The target was a dihydrofolate reductase family protein from Eubacteriales, or possibly one domain of it: MRRTVLYISMSLDGCLARPDGDVSWLAGQDPDDPDPGTYPAFLSTVDTVAMGWTTYHQVVTQLSPDSWPYRGLDCYVLTHRPLPPQTEKIQAFSGPAHQLVEQLKREPAGRDIWICGGADTAAQLIRKNAIDRYVVSVIPVILGEGIPLFSRGLPQQDLRLVSAAHSNGIAELAYEPR

The starting design was a 69-residue minibinder: GEFSFSFFFFYRPPNYFFYLLGEFLLEKEGKVYSKKELKEIAKKYSKKELAKIWDFLSDKFFEKLKKEQ

Predicted starting complex, target first:
Amino acid sequence: MRRTVLYISMSLDGCLARPDGDVSWLAGQDPDDPDPGTYPAFLSTVDTVAMGWTTYHQVVTQLSPDSWPYRGLDCYVLTHRPLPPQTEKIQAFSGPAHQLVEQLKREPAGRDIWICGGADTAAQLIRKNAIDRYVVSVIPVILGEGIPLFSRGLPQQDLRLVSAAHSNGIAELAYEPR
Amino acid sequence: GEFSFSFFFFYRPPNYFFYLLGEFLLEKEGKVYSKKELKEIAKKYSKKELAKIWDFLSDKFFEKLKKEQ
């Protein structure tokens, strides 16, 4: 069964970015630790990544302007904007996030769908009960102020803990709806 | 924008480039490289060359996934 997985990081105080969008704090406690965590194993479970426009724009203009970091995956950007010319498997989707997920799950074969950000995309899916697994890496930092990963006013979601692990000061928590 | 290693250090896959490079070099040379050593190896290349190395390593990773399926 194809799953929709929110695989993302947040600060200990629940923020995905500083108020200006800065993510320079996304690091474990030892900067020389080479451990990539669960990312390589997770990447083997997905064939699709979906993101909001703000996340896409930040990736292509600031974080990785010279190289697309999600090669090998089909990518959907939730936007009404036309995408710039490019050669990667990137498509705009102008509907709400839950409709994209519903369309993708109708495909006869596929691996899991990675929701990589941001807060609005996550909120849209949470309100529709459309996230099958939450995999959240808690970075060992309190930001004090920032863009919350889980927006205020979201409906209560009852969850079951599937796994908890840690490496380099980062706690990875996996939950599923119950 | 300017090619930079900051993406590889600041987001969930910040070690992913070095992980792939390390696995590739282990396969080709039989040596385990530290992150510091991998950073020094990467400094020998221009930002255009590093982007091509990334594309190659990423494509190779996905080729392995297909074979294992």

The site spanned the target's helical residues Y39 to S44, a proline- and aspartate-rich loop from P31 to P36, and another loop from D66 to L73. All structures and binding changes described here came from computation, and none was measured in the lab. Each step made two changes to the binder and was compared with the baseline, the best design up to that point.

Step 1 combined K35A in the binder's second helix with F62Y in its third. The starting design had no reliable placement on the target, so neither old residue had known contacts. The changes yielded a binder predicted to grip about as firmly as the baseline. It also lacked a definite pose, and the baseline stayed.

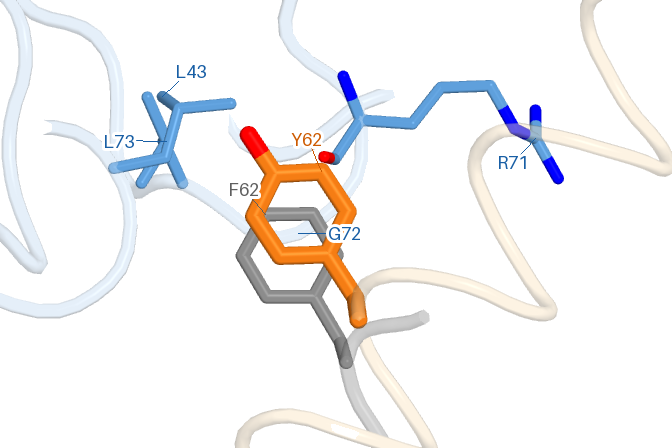
F62Y beside target L43, R71, G72 and L73, with the old side chain gray, the new one orange and target residues blue. Only one of the repeated predictions is pictured each time, with dashes for its possible hydrogen bonds; the discussion ignores those that don't recur across predictions.

Step 2 tried K39R in the second helix and L65F in the third, again with no established contacts. According to the structural model, binding was essentially unaffected. Exchanging one positive side chain for another and enlarging a hydrophobic one left the placement uncertain, and neither was kept.

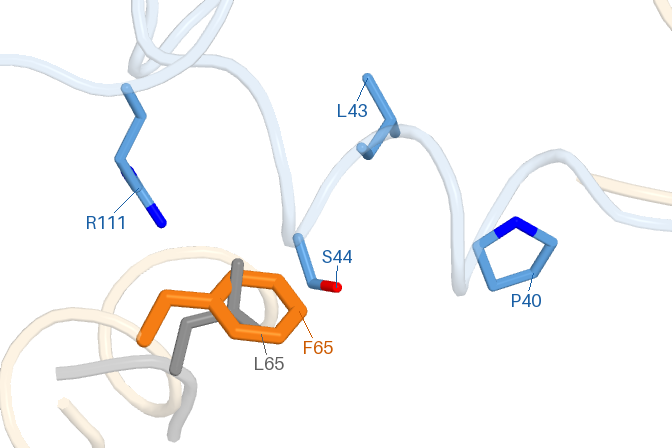
L65F with target P40, L43, S44 and R111.

Step 3 paired F3L, in the binder's opening loop, with F62R. Neither phenylalanine had an identifiable partner. With these changes, the modelled complex seemed about as tightly bound as before. No trustworthy pose emerged, and the starting design remained the baseline.

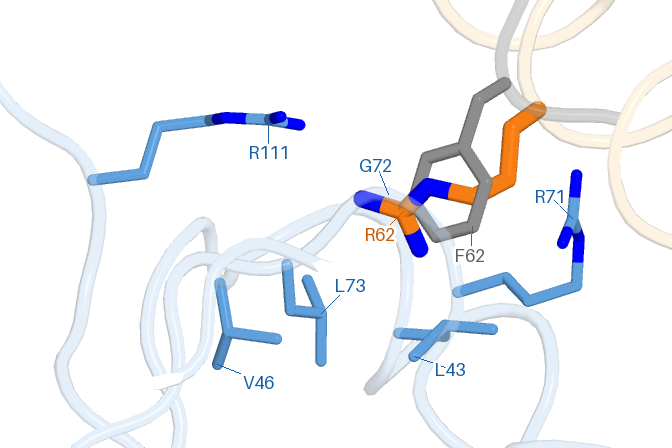
F62R near target L43, R71, G72 and L73.

Step 4 made E2D in the opening loop and K35N, at positions whose contacts were still unknown. This yielded a binder expected to hold on about as firmly as the baseline. N35 hydrogen-bonded to the backbone of target D32 and lay against D32 and P34, while D2 found no lasting partner. An amide suits exposed backbone, but these contacts brought no clear gain and the pair was dropped.

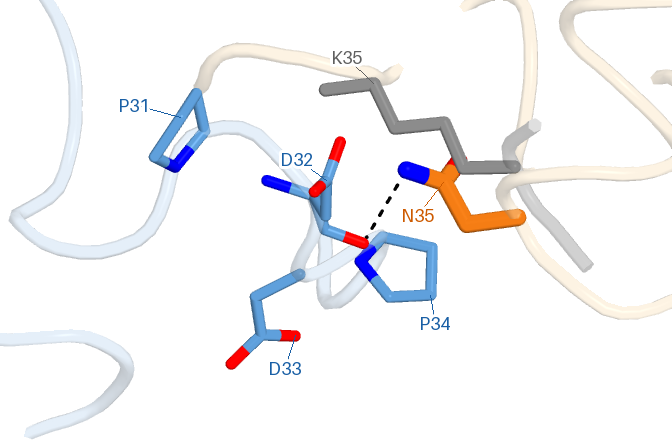
K35N beside the target loop from P31 to P34.

Step 5 introduced D55H and L65A in the third helix, where neither old residue could yet be placed. The structural model indicated decreased binding. With no dependable pose before or after, contacts could not explain the decline, and the baseline stood.

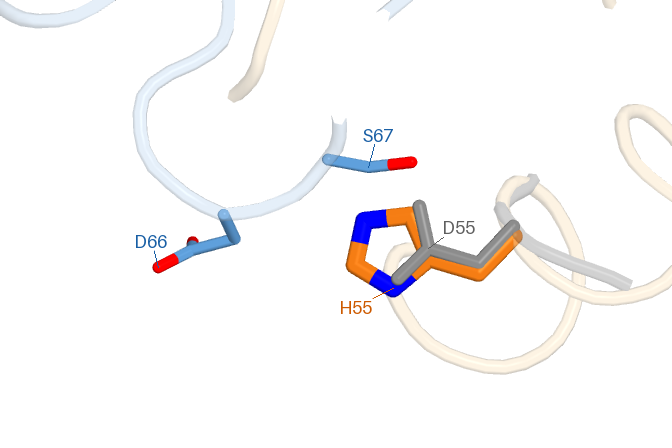
D55H near target D66 and S67, with the old binder laid onto the new pose.

Step 6 made F62M and L65I, one helical turn apart and both without defined contacts. The predicted complex seemed far more tightly bound. The binder now had a clear pose, with M62 against target G72 and I65 against L43 and S44. Flexible methionine may have fitted the loop better than a rigid ring, and isoleucine, which branches closer to the backbone than leucine, may have suited the target helix. Their contributions could not be separated, and both entered the baseline.

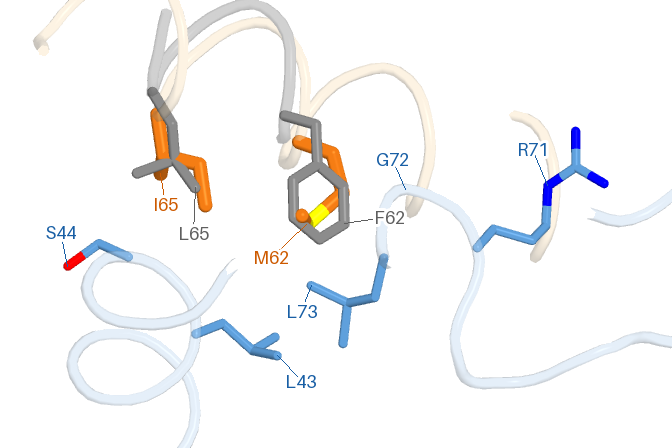
F62M and I65 replacing L65, with target L43, S44, R71, G72 and L73.

Step 7 combined D59E and I65S in the third helix. D59 had formed a salt bridge with target R71, and I65 had rested on L43 and S44. The result was a binder predicted to grip far less firmly, with no reliable pose. Serine offers little surface to bury against leucine, and glutamate's extra length could have upset the salt bridge despite keeping the charge. Both were discarded.

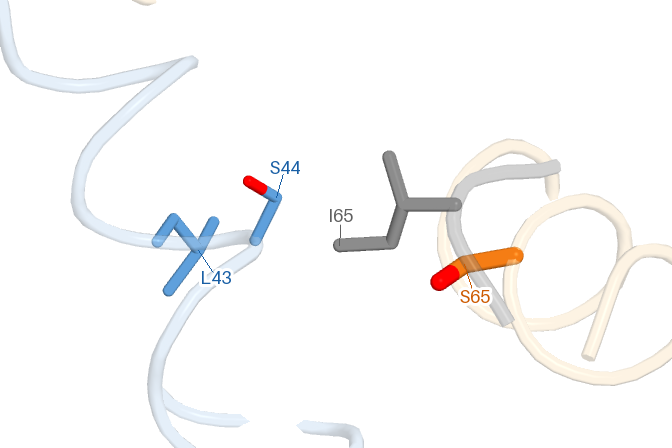
I65S beside target L43 and S44.

Step 8 tested Y19Q in the first helix and W54Y in the third. Y19 had lain across target P36 and P40, while W54 had hydrogen-bonded to S67. According to the model, binding decreased sharply and the placement became uncertain. Aromatic faces stack well on proline, so losing the ring at 19 was a plausible cause, though W54Y could also have contributed. The baseline held.

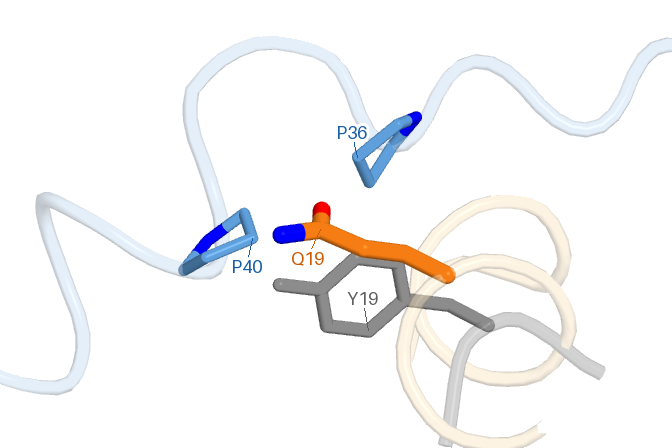
Y19Q with target P36 and P40.

Step 9 paired F9Y, in the opening loop, with M62Q. F9 had only grazed target P69, and M62 had sat against G72. With this pair, the computed complex seemed more loosely bound. Y9 brushed target L63, while Q62 still met G72 and added a hydrogen bond to the R71 backbone. Partly burying a polar amide may have cost more than that bond returned. Neither change was retained.

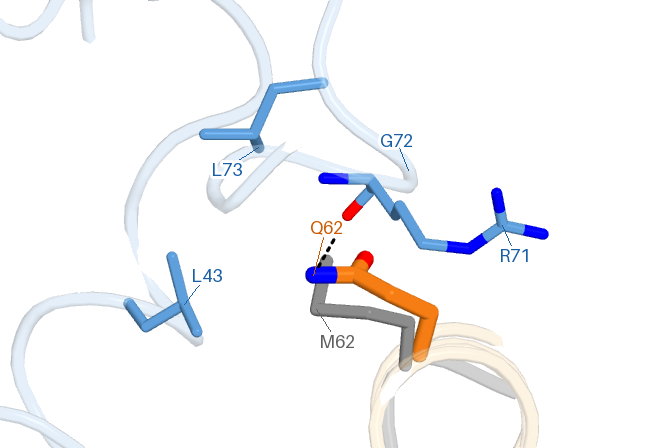
M62Q among target L43, R71, G72 and L73.

Step 10 took F9Y with P13D in the same loop. F9 had been at the edge of target P69, and P13 had leaned on Y39. These changes yielded a binder expected to grip much less firmly, without a settled pose. Because F9Y had not abolished the pose in step 9, suspicion fell on aspartate, which replaced a rigid, nonpolar ring with a charge. The baseline was unchanged.

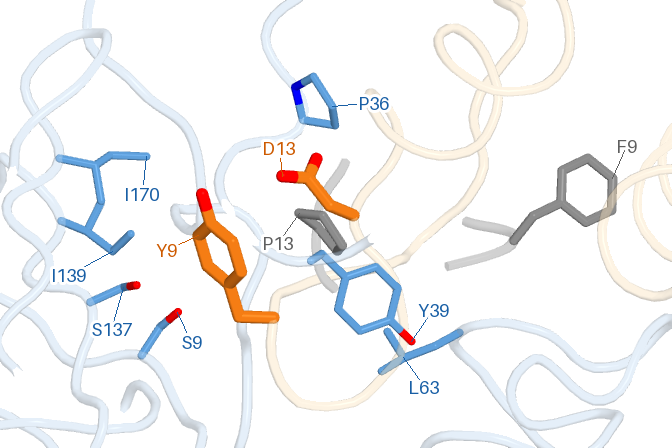
F9Y and P13D with target residues including P36, Y39 and L63, the variant laid onto the earlier design's pose.

Step 11 made M62R and I65L, replacing the residues that touched target G72, L43 and S44. The structural model showed a large decrease in binding. The pose was unresolved, as in step 3, which also had R62 and L65. A positive charge near target R71 may have been unfavorable, or leucine may have fitted less well than its isomer. M62 and I65 stayed.

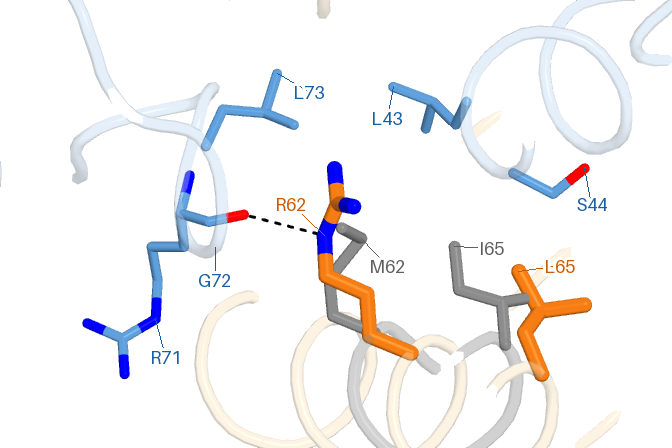
M62R and I65L with target L43, S44, R71, G72 and L73.

Step 12 introduced K47L and D59Y in the third helix. K47 had made slight contact with target D66, and D59 had paired with R71. The modelled complex seemed far more loosely bound and had no dependable pose. Each change removed a charge complementary to the nearby target residue, with the lost salt bridge the likelier problem. Both were set aside.

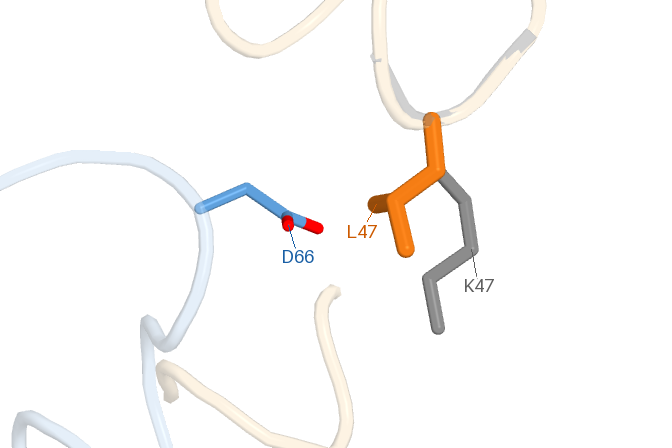
K47L near target D66, with the variant laid onto the earlier design's pose.

Step 13 tried Y19F and K35R. Y19 had covered target P36 and P40; K35 had hydrogen-bonded to the backbones of P31 and D33 and rested along D32 and P34. This yielded a binder predicted to grip less firmly. F19 still covered both prolines, whereas R35 kept the D32 contact and D33 bond but lost P31 and P34. Arginine's broad tip perhaps fitted this loop poorly, although the missing tyrosine hydroxyl could also have mattered. The baseline stayed.

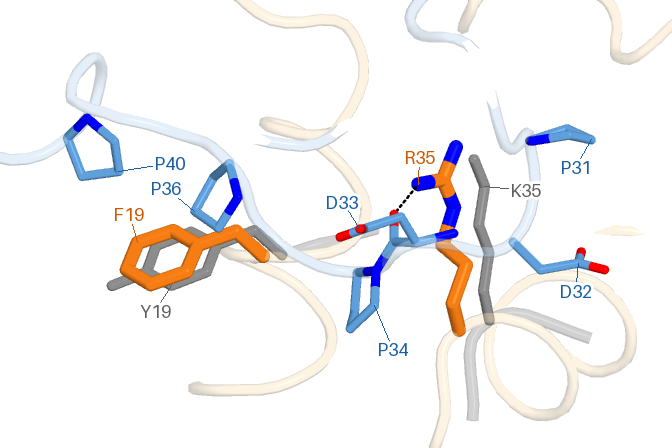
K35R and Y19F with target P31 to P34, P36 and P40.

Step 14 combined F10P and R12I in the opening loop. F10 had just reached target L63, and R12 had skimmed Y39. According to the structural model, binding increased. I12 nestled against target Y39, P69 and Y70, while P10 had no steady partner. A compact hydrophobic side chain probably suited those rings better than arginine, and proline may have stiffened the loop. The pair became part of the baseline, even though binder W54 lost its hydrogen bond to target S67.

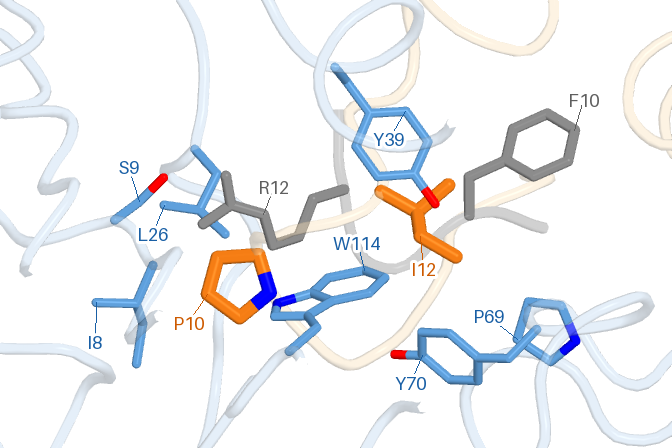
R12I and F10P with target residues including L26, Y39, P69 and Y70.

Step 15 made F9W and D59T. F9 now lightly touched target V59 and L63, and D59 still formed its salt bridge with R71. With these changes, the predicted complex seemed more loosely bound. W9 reached target V23 and L26, and binder Q69 gained a hydrogen bond to R111, but T59 made only glancing contact with R71. The lost charge pairing may have outweighed those gains, and neither change was adopted.

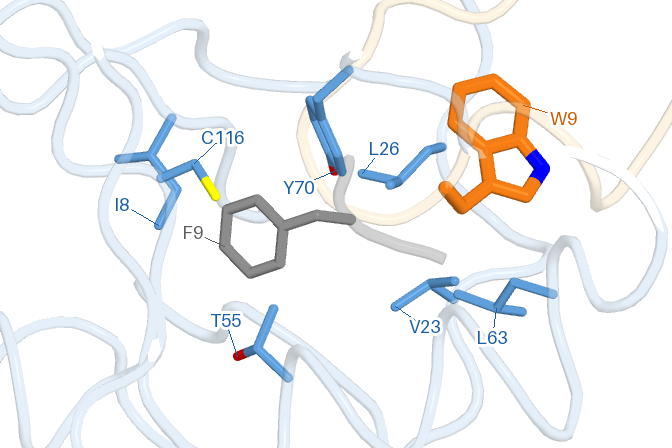
F9W with target residues including V23, L26 and L63.

Step 16 paired W54F and F61Y in the third helix. W54 had rested on target P69, and F61 on P40 and L43. The changes yielded a binder expected to grip more firmly. Both new rings kept those contacts, and Y61 added a hydrogen bond to the P40 backbone. That bond was a plausible benefit, while tryptophan's ring nitrogen, no longer bonded to S67, may have been dispensable. Both changes were carried forward, with neither tested alone.

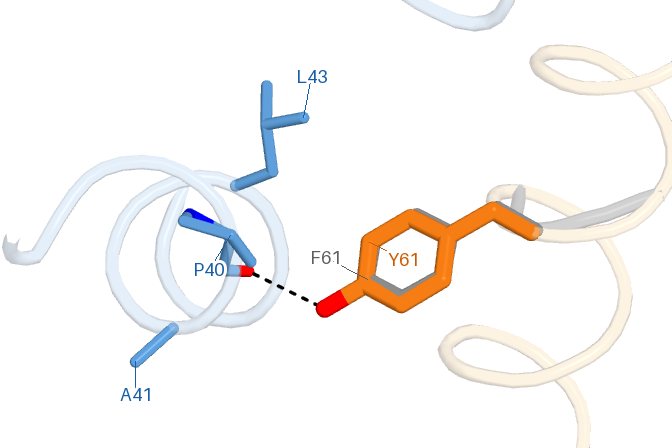
F61Y beside target P40, A41 and L43.

Step 17 introduced Y19A and F54G. Y19 had lain over target P36 and P40, and F54 over P69. The structural model predicted a steep fall in binding, and no reliable pose remained. Both changes stripped an aromatic ring from a proline surface, and glycine may also have loosened the third helix. The baseline was retained.

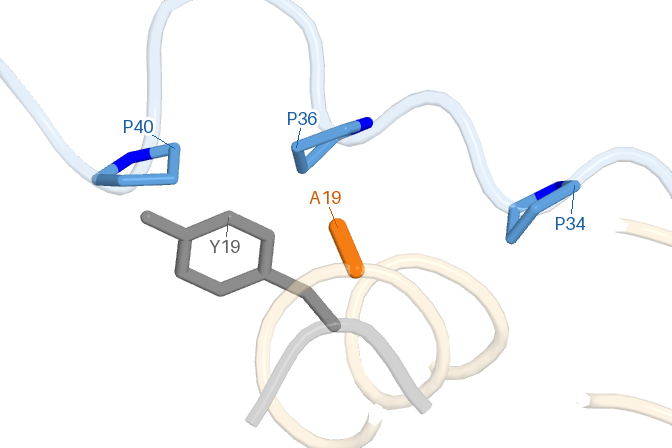
Y19A with target P34, P36 and P40.

The best design was the one from step 16, carrying F10P, R12I, W54F, F61Y, M62 in place of F62, and L65I. Its interface was confidently modelled, and it was predicted to bind far better than the start: GEFSFSFFFPYIPPNYFFYLLGEFLLEKEGKVYSKKELKEIAKKYSKKELAKIFDFLSDKYMEKIKKEQ

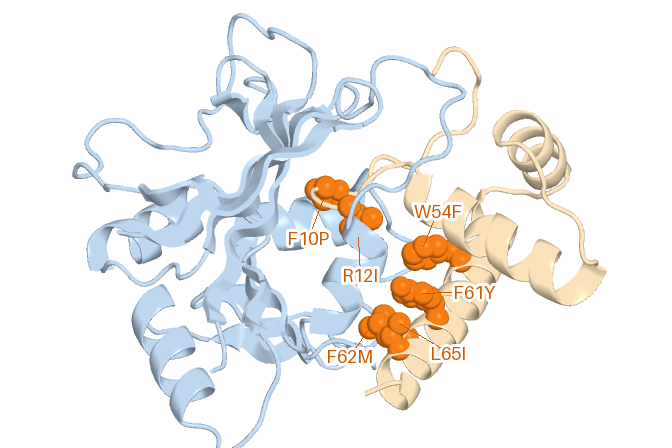
The final complex, with the target pale blue, the binder pale orange and side chains that differ from the start as orange spheres.

The predictions favored a binder that covered this target's prolines and neighboring hydrophobic residues. That meant aromatic rings at binder positions 19, over target P36 and P40; 54, over P69; and 61, where tyrosine also bonded to the P40 backbone. Nonpolar M62 and I65 flanked target L43, while I12 and P13 met Y39. In the final model, binder P10 also reached target V59 and L63, Y11 met T55 and C116, and Y16 lay against Y39, P40 and L43.

Around these, the predictions favored well-placed polar groups: binder D55 and D59 paired with target R71, K36 paired with D32, and N15, K35 and K39 bonded to the backbone between target P31 and D35. Since changes came in pairs and several of these positions were never varied, individual preferences remained inferences. The things to avoid appeared to be removing the rings at 19 or 54, putting a charge at 13, making 62 or 65 polar, shrinking 65, and replacing the aspartate at 59, even with glutamate.